# Substitutions at a nanobody interface with a bacterial thioredoxin-like protein

The target is a bacterial thioredoxin-like fold domain-containing protein.

Target sequence: MGLFSKKKPEPVNARVKVLGPGCKKCQAMEKTVTTALAELGSTEEVAHVTDFPDIVAYGVMSTPALVIDEEVVSVGKALSVADAKQILSDKLG

Starting nanobody sequence: EVQLVESGGGLVQPGGSLTLSCAASGFTFSINMMAWYRQAPGKKRELVAGINSGGSTGYMDSVKGRFTISRDNAKNSVYLQMNSLRAEDTAVYYCATSLELDHEVKQVWGQGTLVTVSS

Structure prediction before any mutation:
């Protein structure tokens, strides 16, 4: 599969999104959230929103930010896996 | 000392226009994103528009198409052009940035400038 099979930007309809320009803290947040989902037994995918206009449209200017079902649940803060699991369980359950 | 000083607020009729300015000092302006927030009486402060260091802009839906954020790195200034103003745009407008201090991201705010849209 040629160029048309390249991975597209993260799907906009994902329930779990990490907002940020792709910095190390944003990557750490994505890893933390992915680990938390795995520990919960969830199959939800994590989208990473990197385009600045899209990030601002969520009403945040501090990254990384975590969005679940279009609700901003954390901004500008490192999360532990335990914290992320609590948030994800509350919002996805 | 980090300072953000807003100016340009005032009384304007619905449908009118106003330009807000924010003068920044005490940090490296050109590498930091800048934002405008507003707070109406009895409401939470909300993001209005943002601009990153590369000049990319973003807007909340309520102001998209009416407001334009811009920056002038040579003057350490950020601007908000507000067109087609409505009564619901009445608020104190704040200039803001996020700075990494002591391994934490902290928001810094100005004192605000009042915009009143009234017929």
């Amino acid at each position: 599969m040629g160029l048309f099979s390249k991975k597209k930007p993260e799907p906009v309809n994902a329930r779990v999104k990490v907002l940020g320009p792709g910095c190390k803290k944003c990557q750490a947040m994505e890893k933390t959230v992915t680990t938390a989902l795995a520990e919960l037994g969830s199959t939800e995918e994590v989208a990473h929103v990197t385009d600045f206009p899209d990030i601002v449209a969520y009403g945040v200017m501090s990254t990384p930010a975590l969005v679940i079902d279009e609700e901003v649940v954390s901004v500008g803060k490192a999360l532990s896996v335990a914290d992320a699991k609590q948030i994800l369980s509350d919002k996805l359950g | 000392e980090v300072q953000l000083v807003e100016s340009g607020g005032g009384l304007v009729q619905p449908g009118g226009s106003l330009t807000l300015s924010c003068a920044a000092s005490g940090f490296t302006f050109s590498i930091n994103m800048m934002a405008w927030y507003r707070q109406a009486p009895g409401k939470k402060r909300e993001l209005v528009a943002g601009i990153n260091s590369g000049g990319s802009t973003g807007y909340m839906d309520s102001v998209k198409g009416r407001f334009t954020i811009s920056r002038d790195n040579a003057k350490n200034s950020v601007y908000l052009q507000m067109n087609s103003l409505r009564a619901e745009d009445t608020a104190v407008y704040y200039c803001a940035t996020s700075l990494e201090l002591d391994h934490e991201v902290k928001q810094v705010w100005g004192q605000g400038t009042l915009v009143t849209v009234s017929s």

All structures and binding effects described here are computational predictions, not measurements.

## CDR2 and CDR3 contacts

Against the starting design, Ser56Thr/Gln107Glu (numbered sequentially along each chain) is predicted to give a better binder. In CDR2, Thr56 keeps the serine's contact with target Phe52 and also reaches target Pro53, plausibly through its extra methyl group. In CDR3, Gln107 only grazes the target, whereas Glu107 lies against target Met61 and hydrogen-bonds to target Ser62. Binder Val105 also meets target Gly76, while binder Met60 leaves target Gly59. Either substitution may be responsible, and both are carried forward in the parent sequence, the best design so far.

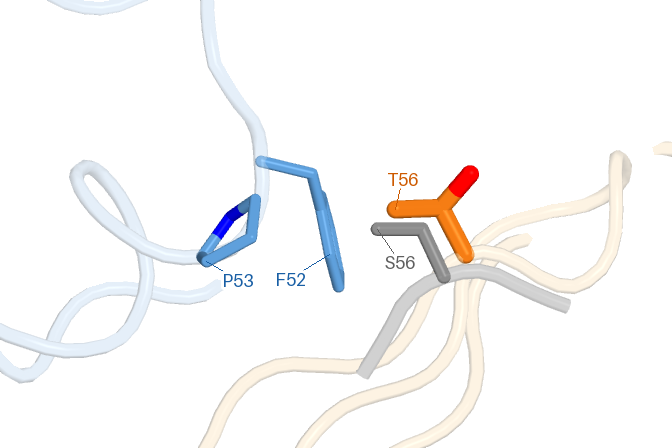
Ser56Thr beside target Phe52 and Pro53, with the old side chain gray, the new one orange and target residues blue. Throughout, dashed lines are the polar contacts of just the one model drawn; the text follows the consensus of the predictions, so the two can differ.

Carrying Gly50Glu/Thr57Asp, the nanobody is expected to bind far more weakly than the parent sequence. Both original CDR2 residues sit at the edge of contact with the target helix bearing Phe52. The mutant cannot be placed reliably on the target, so its contacts are unknown. Two carboxylates may be costly to desolvate beside this nonpolar surface, and glutamate may not fit where glycine stood.

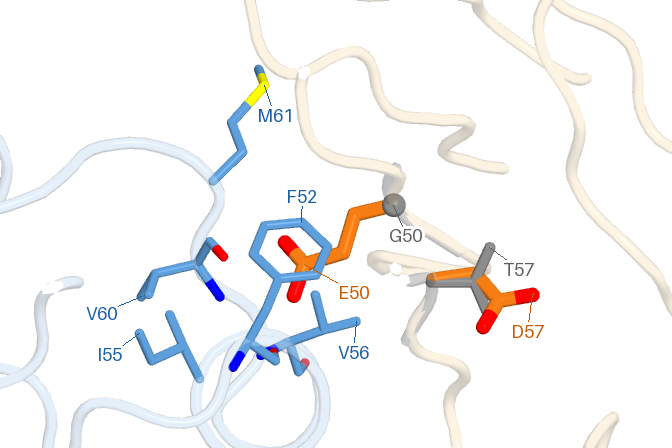
Gly50Glu/Thr57Asp laid onto the parent pose, near target Phe52, Val56 and Met61.

The predicted effect of Glu100Arg/Glu107Arg is to reduce binding sharply. In the parent sequence, Glu100 forms a salt bridge with target Lys25, and Glu107 engages target Met61 and Ser62. No dependable pose emerges for the mutant, but reversing both charges would set a cation beside the lysine and take a hydrogen-bond acceptor away from the serine.

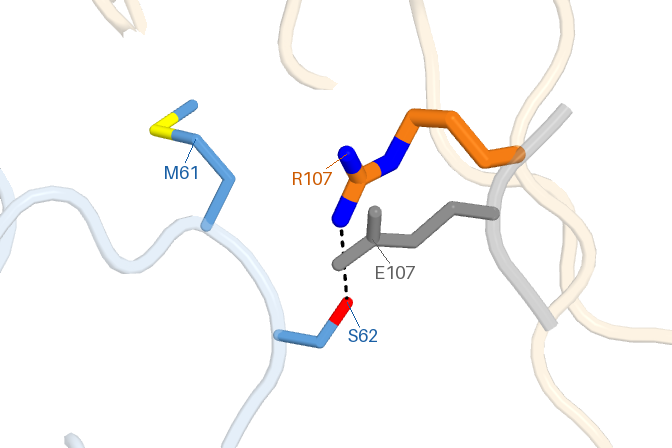
Glu107Arg with target Met61 and Ser62.

Relative to the parent sequence, Tyr59Phe/Val105Ala is predicted to make a better binder. In CDR3, Ala105 keeps the contact with target Gly76 and adds a hydrogen bond between their backbones, while binder Glu104 comes to rest on target Lys77. Removing the branched valine may let the two main chains approach. Binder position 59 stays marginal to target Val56 and Ala57 with either ring. This mutant becomes the parent sequence.

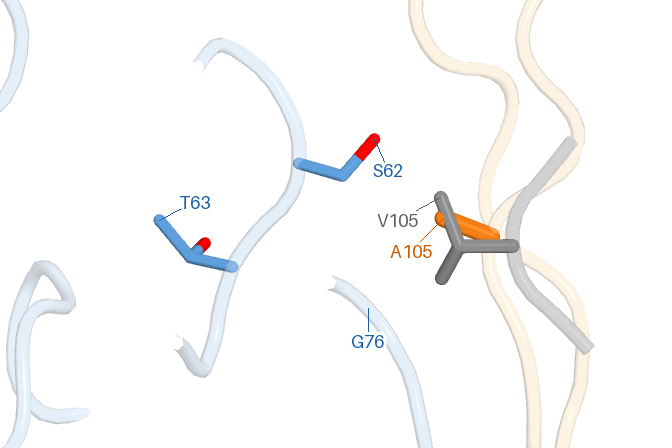
Val105Ala with target Ser62, Thr63 and Gly76.

## CDR2 glycines beside the target helix

With Ile51Thr/Gly58Leu, the nanobody is expected to be a much weaker binder than the parent sequence. Binder Ile51 skirts target Phe52, and binder Gly58 lies just off target Phe52, Pro53 and Val56. The mutant has no well-defined binding mode. Leucine may crowd the helix, and because Ile51 typically faces into a nanobody's core, threonine could unsettle CDR2 from within.

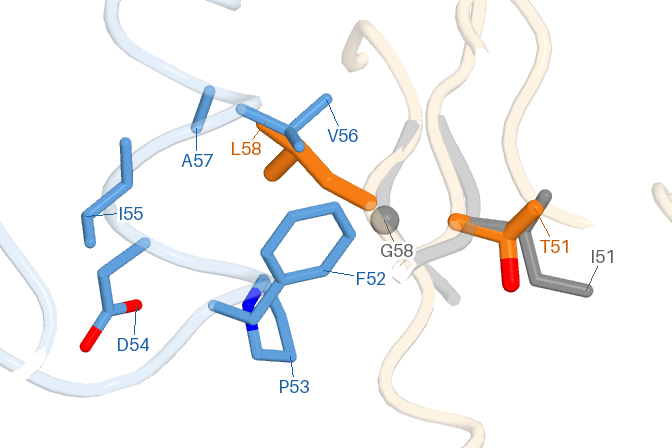
Ile51Thr/Gly58Leu superimposed on the parent pose, alongside target residues Phe52 to Ala57.

What Gly58Tyr/Glu107Leu does, in the prediction, is reduce binding greatly. The mutant's position on the target is uncertain, so any explanation rests on the parent contacts. Tyrosine puts a large ring where binder Gly58 lies close to the target helix, and a leucine side chain cannot reproduce the hydrogen bond from binder Glu107 to target Ser62.

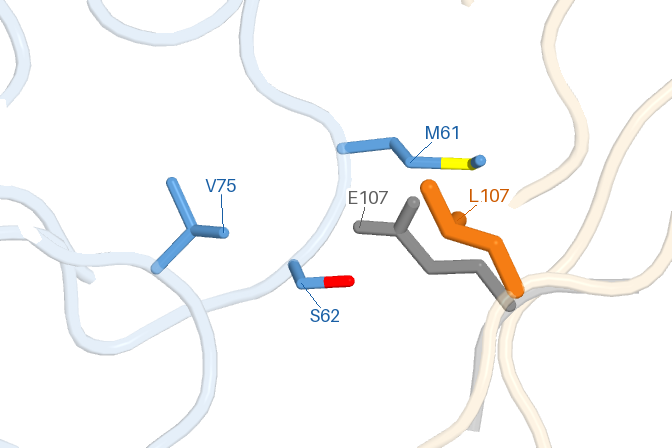
Glu107Leu laid onto the parent pose, with target Met61, Ser62 and Val75.

Against the parent sequence, Gly50Asn/Thr97Ser is predicted to leave a far poorer binder. Binder Gly50 only brushes target Phe52 and Val56, as binder Thr97 does target Met61, yet the mutant yields no trustworthy complex. Both a neutral and an acidic replacement for Gly50 thus accompany large losses, which suggests a shortage of space, although neither is tested alone.

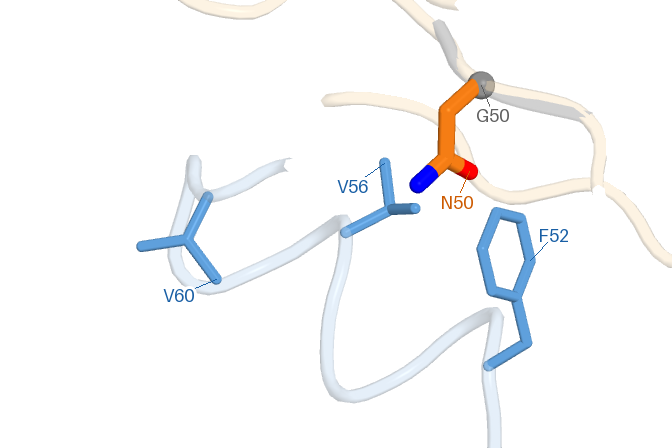
Gly50Asn superimposed on the parent pose, with target Phe52, Val56 and Val60.

## Around target Met61 and Phe52

Carrying Met33Arg/Glu107Gln, the nanobody is expected to bind more weakly than the parent sequence. In CDR1, Met33 touches both target Phe52 and Met61. Arg33 keeps the latter contact and hydrogen-bonds to that residue's backbone and to target Thr63, but loses the ring. Gln107 retains only the bond to target Ser62, and binder Tyr37, Ala96 and Ser98 all lose target Met61. New polar bonds apparently do not repay the lost packing around the methionine.

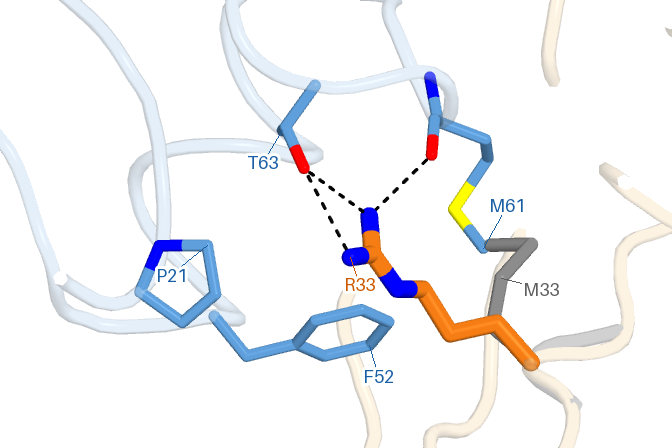
Met33Arg among target Pro21, Phe52, Met61 and Thr63.

The computed effect of Thr97Ile/Leu101Tyr is to reduce binding. In CDR3, Ile97 remains as peripheral to target Met61 as the threonine, while Tyr101 gains a backbone hydrogen bond to target Lys25 that leucine lacks. Binder Met60 picks up target Ala57, but framework Trp109 loses target Met61. That loss may outweigh the gains, though the contacts do not settle the matter.

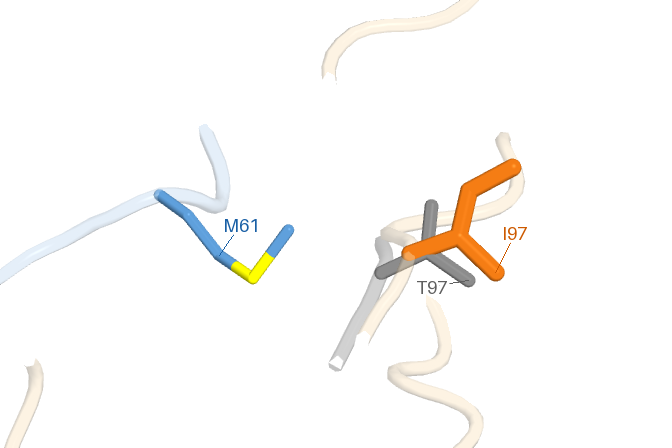
Thr97Ile beside target Met61.

Compared with the parent sequence, Asn52Asp/Thr56Ser is predicted to give a poorer binder. Binder Asp52 still lies against target Phe52, but Ser56 largely gives up the threonine's contacts with target Phe52 and Pro53, and binder Ala35 loses target Met61. Removing a methyl group and placing a charge against an aromatic ring could each be unfavorable on this nonpolar patch.

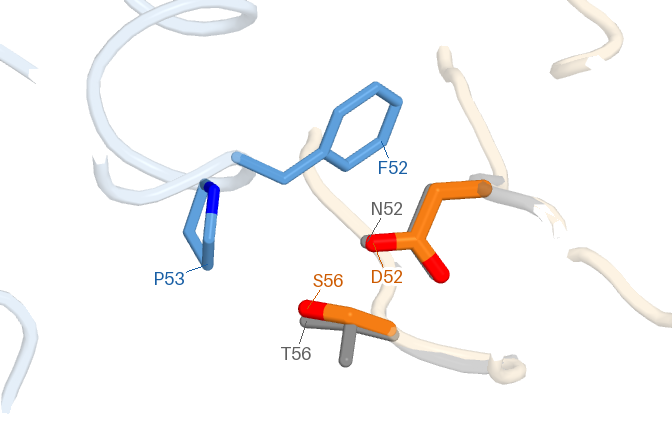
Asn52Asp/Thr56Ser near target Phe52 and Pro53, with the parent binder laid onto the mutant's pose.

With Phe59Tyr/Ser98Glu, the nanobody is expected to bind much more weakly than the parent sequence. Restoring binder Tyr59 changes little locally. In CDR3, Ser98 fits against target Met61 and Ser62 and hydrogen-bonds to the latter, whereas Glu98 keeps only the bond. Binder Tyr37 and Ala96 also lose target Met61, and binder Met33 loses target Phe52, as though the longer, charged side chain were prying the surfaces apart.

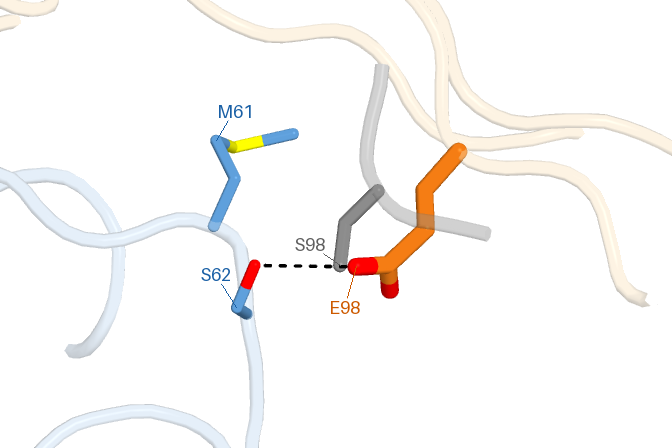
Ser98Glu with target Met61 and Ser62.

## CDR3 and the target loop from Gly76 to Ala78

What Leu101Trp/Glu104Ile does is lower the predicted binding. Neither leucine nor tryptophan at binder position 101 makes a persistent contact, so the larger ring appears to add nothing. Ile104 gives up the contact between Glu104 and target Lys77, and binder Ala35 loses target Met61. Glutamate plausibly suits the lysine's surroundings better, even without a salt bridge.

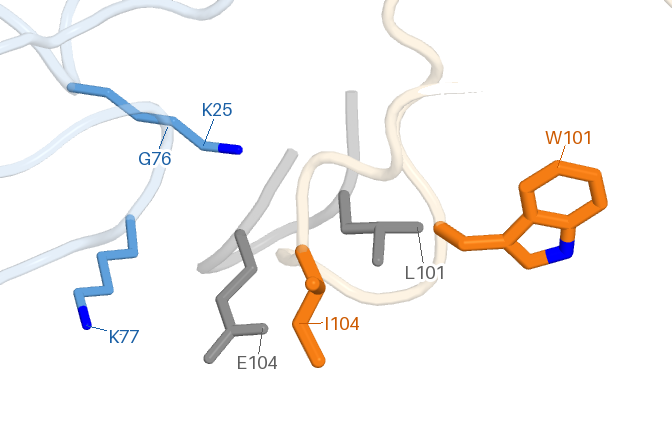
Leu101Trp/Glu104Ile with target Lys25, Gly76 and Lys77.

Against the parent sequence, Asn52Phe/Ala105Thr is predicted to produce a far poorer binder. Binder Asn52 rests on target Phe52 and binder Ala105 pairs with the backbone of target Gly76, but their replacements cannot be located with confidence. Phenylalanine may be too bulky beside the helix, while threonine restores the branching that valine had at position 105 and may hinder backbone pairing.

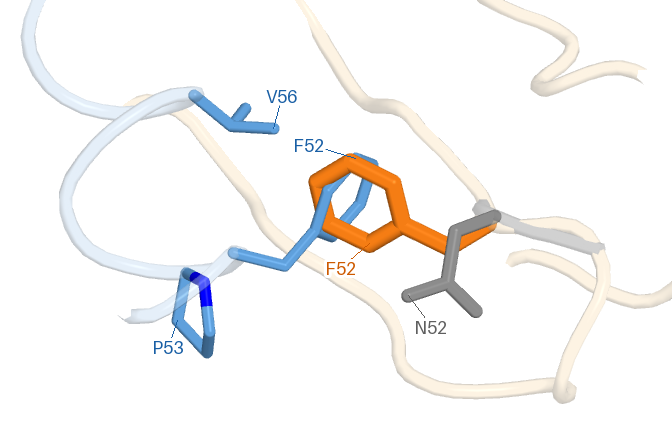
Binder Asn52Phe laid onto the parent pose, facing target Phe52, Pro53 and Val56.

Carrying Ser98Ile/His103Val, the nanobody is expected to be a far weaker binder than the parent sequence. Ile98 touches target Ser62 but loses both the hydrogen bond to it and the contact with target Met61. Val103 lacks even the histidine's glancing contacts with target Lys25 and Ala78. Binder Glu104 also leaves target Lys77, and binder Ala105 loses its bond to target Gly76, suggesting a disturbance along much of CDR3.

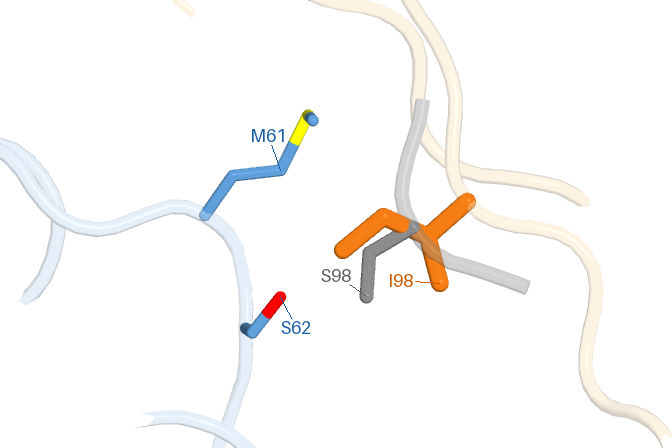
Ser98Ile beside target Met61 and Ser62.

The predicted effect of Leu101Gly/His103Tyr is to boost binding. Unlike the leucine, binder Gly101 hydrogen-bonds through its backbone to target Lys25. Tyr103 turns the histidine's slight contact into packing against target Lys77 and Ala78, with a main-chain hydrogen bond to the latter. Glycine's flexibility may help the loop settle while tyrosine supplies a broader surface, but their shares cannot be separated. Both substitutions enter the parent sequence.

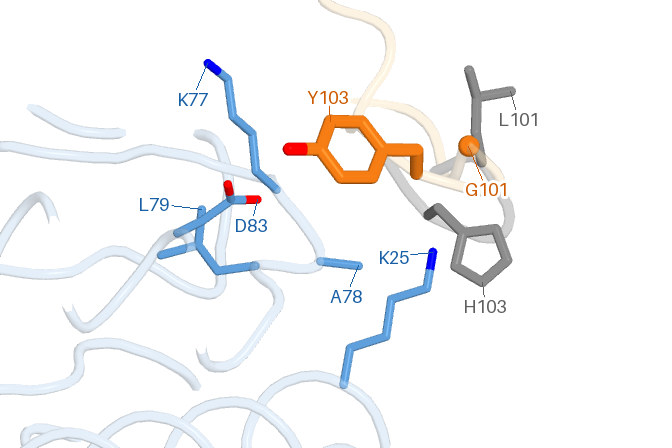
Leu101Gly/His103Tyr with target Lys25, Lys77, Ala78 and Leu79.

## The three CDRs around target Phe52 and Ser62

With Ile51Phe/Asn52Leu, the nanobody is expected to bind far more weakly than the new parent sequence. Of the two original residues, only Asn52 makes substantial contact with target Phe52, and the mutant finds no reliable placement. Greater hydrophobicity seems insufficient here, perhaps because leucine has the wrong shape or because a ring at position 51 distorts CDR2.

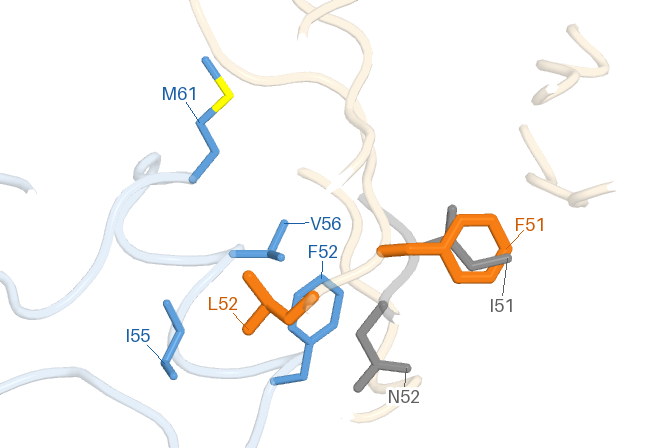
Ile51Phe/Asn52Leu superimposed on the parent pose, near target Phe52, Ile55, Val56 and Met61.

What Thr57Val/Ser98His does is cut predicted binding sharply. Binder Val57 stays at the margin of target Phe52 and Pro53, and His98 preserves the serine's contacts, including the hydrogen bond to target Ser62. The losses lie farther along CDR3: Gly101 no longer bonds to target Lys25, and Tyr103 loses target Lys77 and its bond to target Ala78. Accommodating the imidazole may displace the tip of the loop.

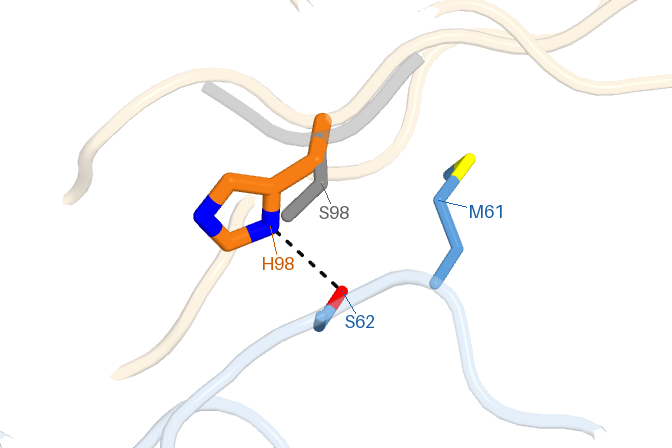
Ser98His with target Met61 and Ser62.

Relative to the parent sequence, Phe59Arg/Glu107Arg is predicted to leave a much poorer binder. Binder position 59 remains peripheral. Arg107 still hydrogen-bonds to target Ser62 but lacks the glutamate's close packing, and binder Tyr37, Ala96 and Ser98 separate from target Met61. New framework contacts, from Leu47 to target Met61 and from Met60 to target Gly59, apparently do not compensate. A hydrogen bond alone seems insufficient at position 107.

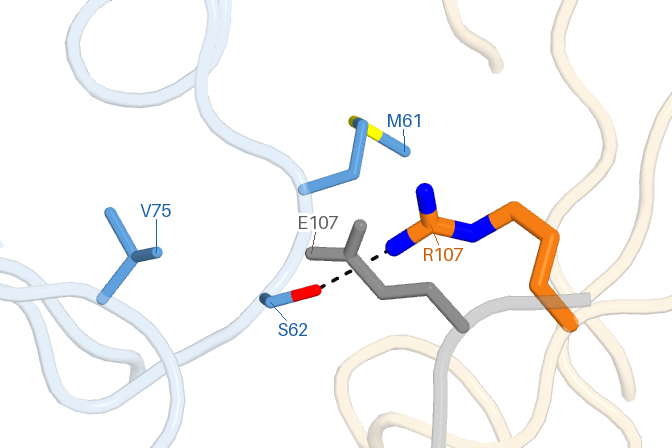
Glu107Arg with target Met61, Ser62 and Val75.

Carrying Met33Tyr/Tyr103Asp, the nanobody is expected to bind much more weakly than the parent sequence. Binder Tyr33 keeps the contacts with target Phe52 and Met61 and adds hydrogen bonds to the target backbone at Met61 and Ser62. Asp103 retains the main-chain bond to target Ala78 but no longer packs against it or target Lys77. Losing that aromatic surface is the most visible explanation, although a cost from the bulkier Tyr33 cannot be excluded.

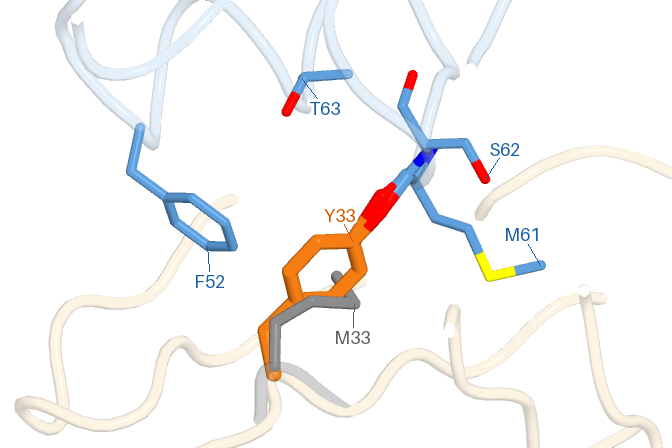
Met33Tyr among target Phe52, Met61, Ser62 and Thr63.

## The interface as a whole

The highest-ranked design in the series carries Ser56Thr/Tyr59Phe/Leu101Gly/His103Tyr/Val105Ala/Gln107Glu. It is predicted to bind far better than the starting design, and its interface is modelled with confidence.

Final sequence: EVQLVESGGGLVQPGGSLTLSCAASGFTFSINMMAWYRQAPGKKRELVAGINSGGTTGFMDSVKGRFTISRDNAKNSVYLQMNSLRAEDTAVYYCATSLEGDYEAKEVWGQGTLVTVSS

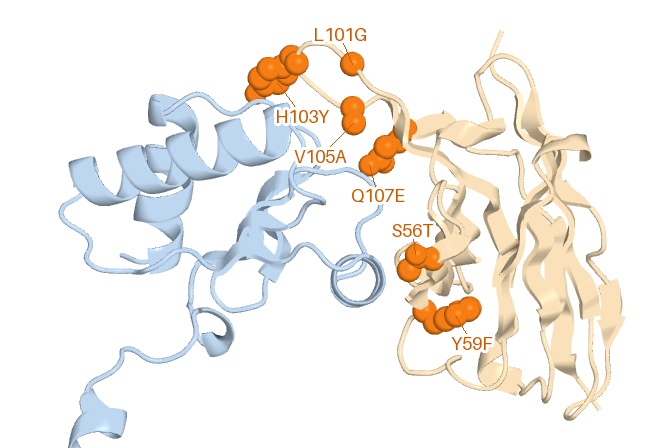
The final complex, with the target pale blue, the binder pale orange and side chains that differ from the start as orange spheres.

The predictions favor a binder that surrounds target Met61, here with Met33, Ala35, Tyr37, Ala96, Ser98, Glu107 and Trp109, while framework Leu47 covers target Val56, Gly59 and Val60. Target Ser62 is best served by a small hydroxyl side chain at binder position 98 and a glutamate at 107, both of which pack as well as hydrogen-bond. Against the target helix bearing Phe52, the preference is for compact, neutral binder residues: Asn52 and Thr56, with glycines at 50 and 58.

Along CDR3, the favored arrangement presents the acidic Glu100 and the backbone of a flexible Gly101 to target Lys25. An aromatic Tyr103, an acidic Glu104 and a small Ala105 then follow the target loop from Gly76 to Ala78, with two hydrogen bonds between the main chains.

Because the substitutions come in pairs, preferences at single positions remain inferences. Within that limit, the predictions argue against enlarging binder positions 50, 58 or 98, placing acidic or bulky hydrophobic residues at 52, reversing the charges at 100 and 107, or accepting extra hydrogen bonds at the expense of packing around target Met61 and Lys77.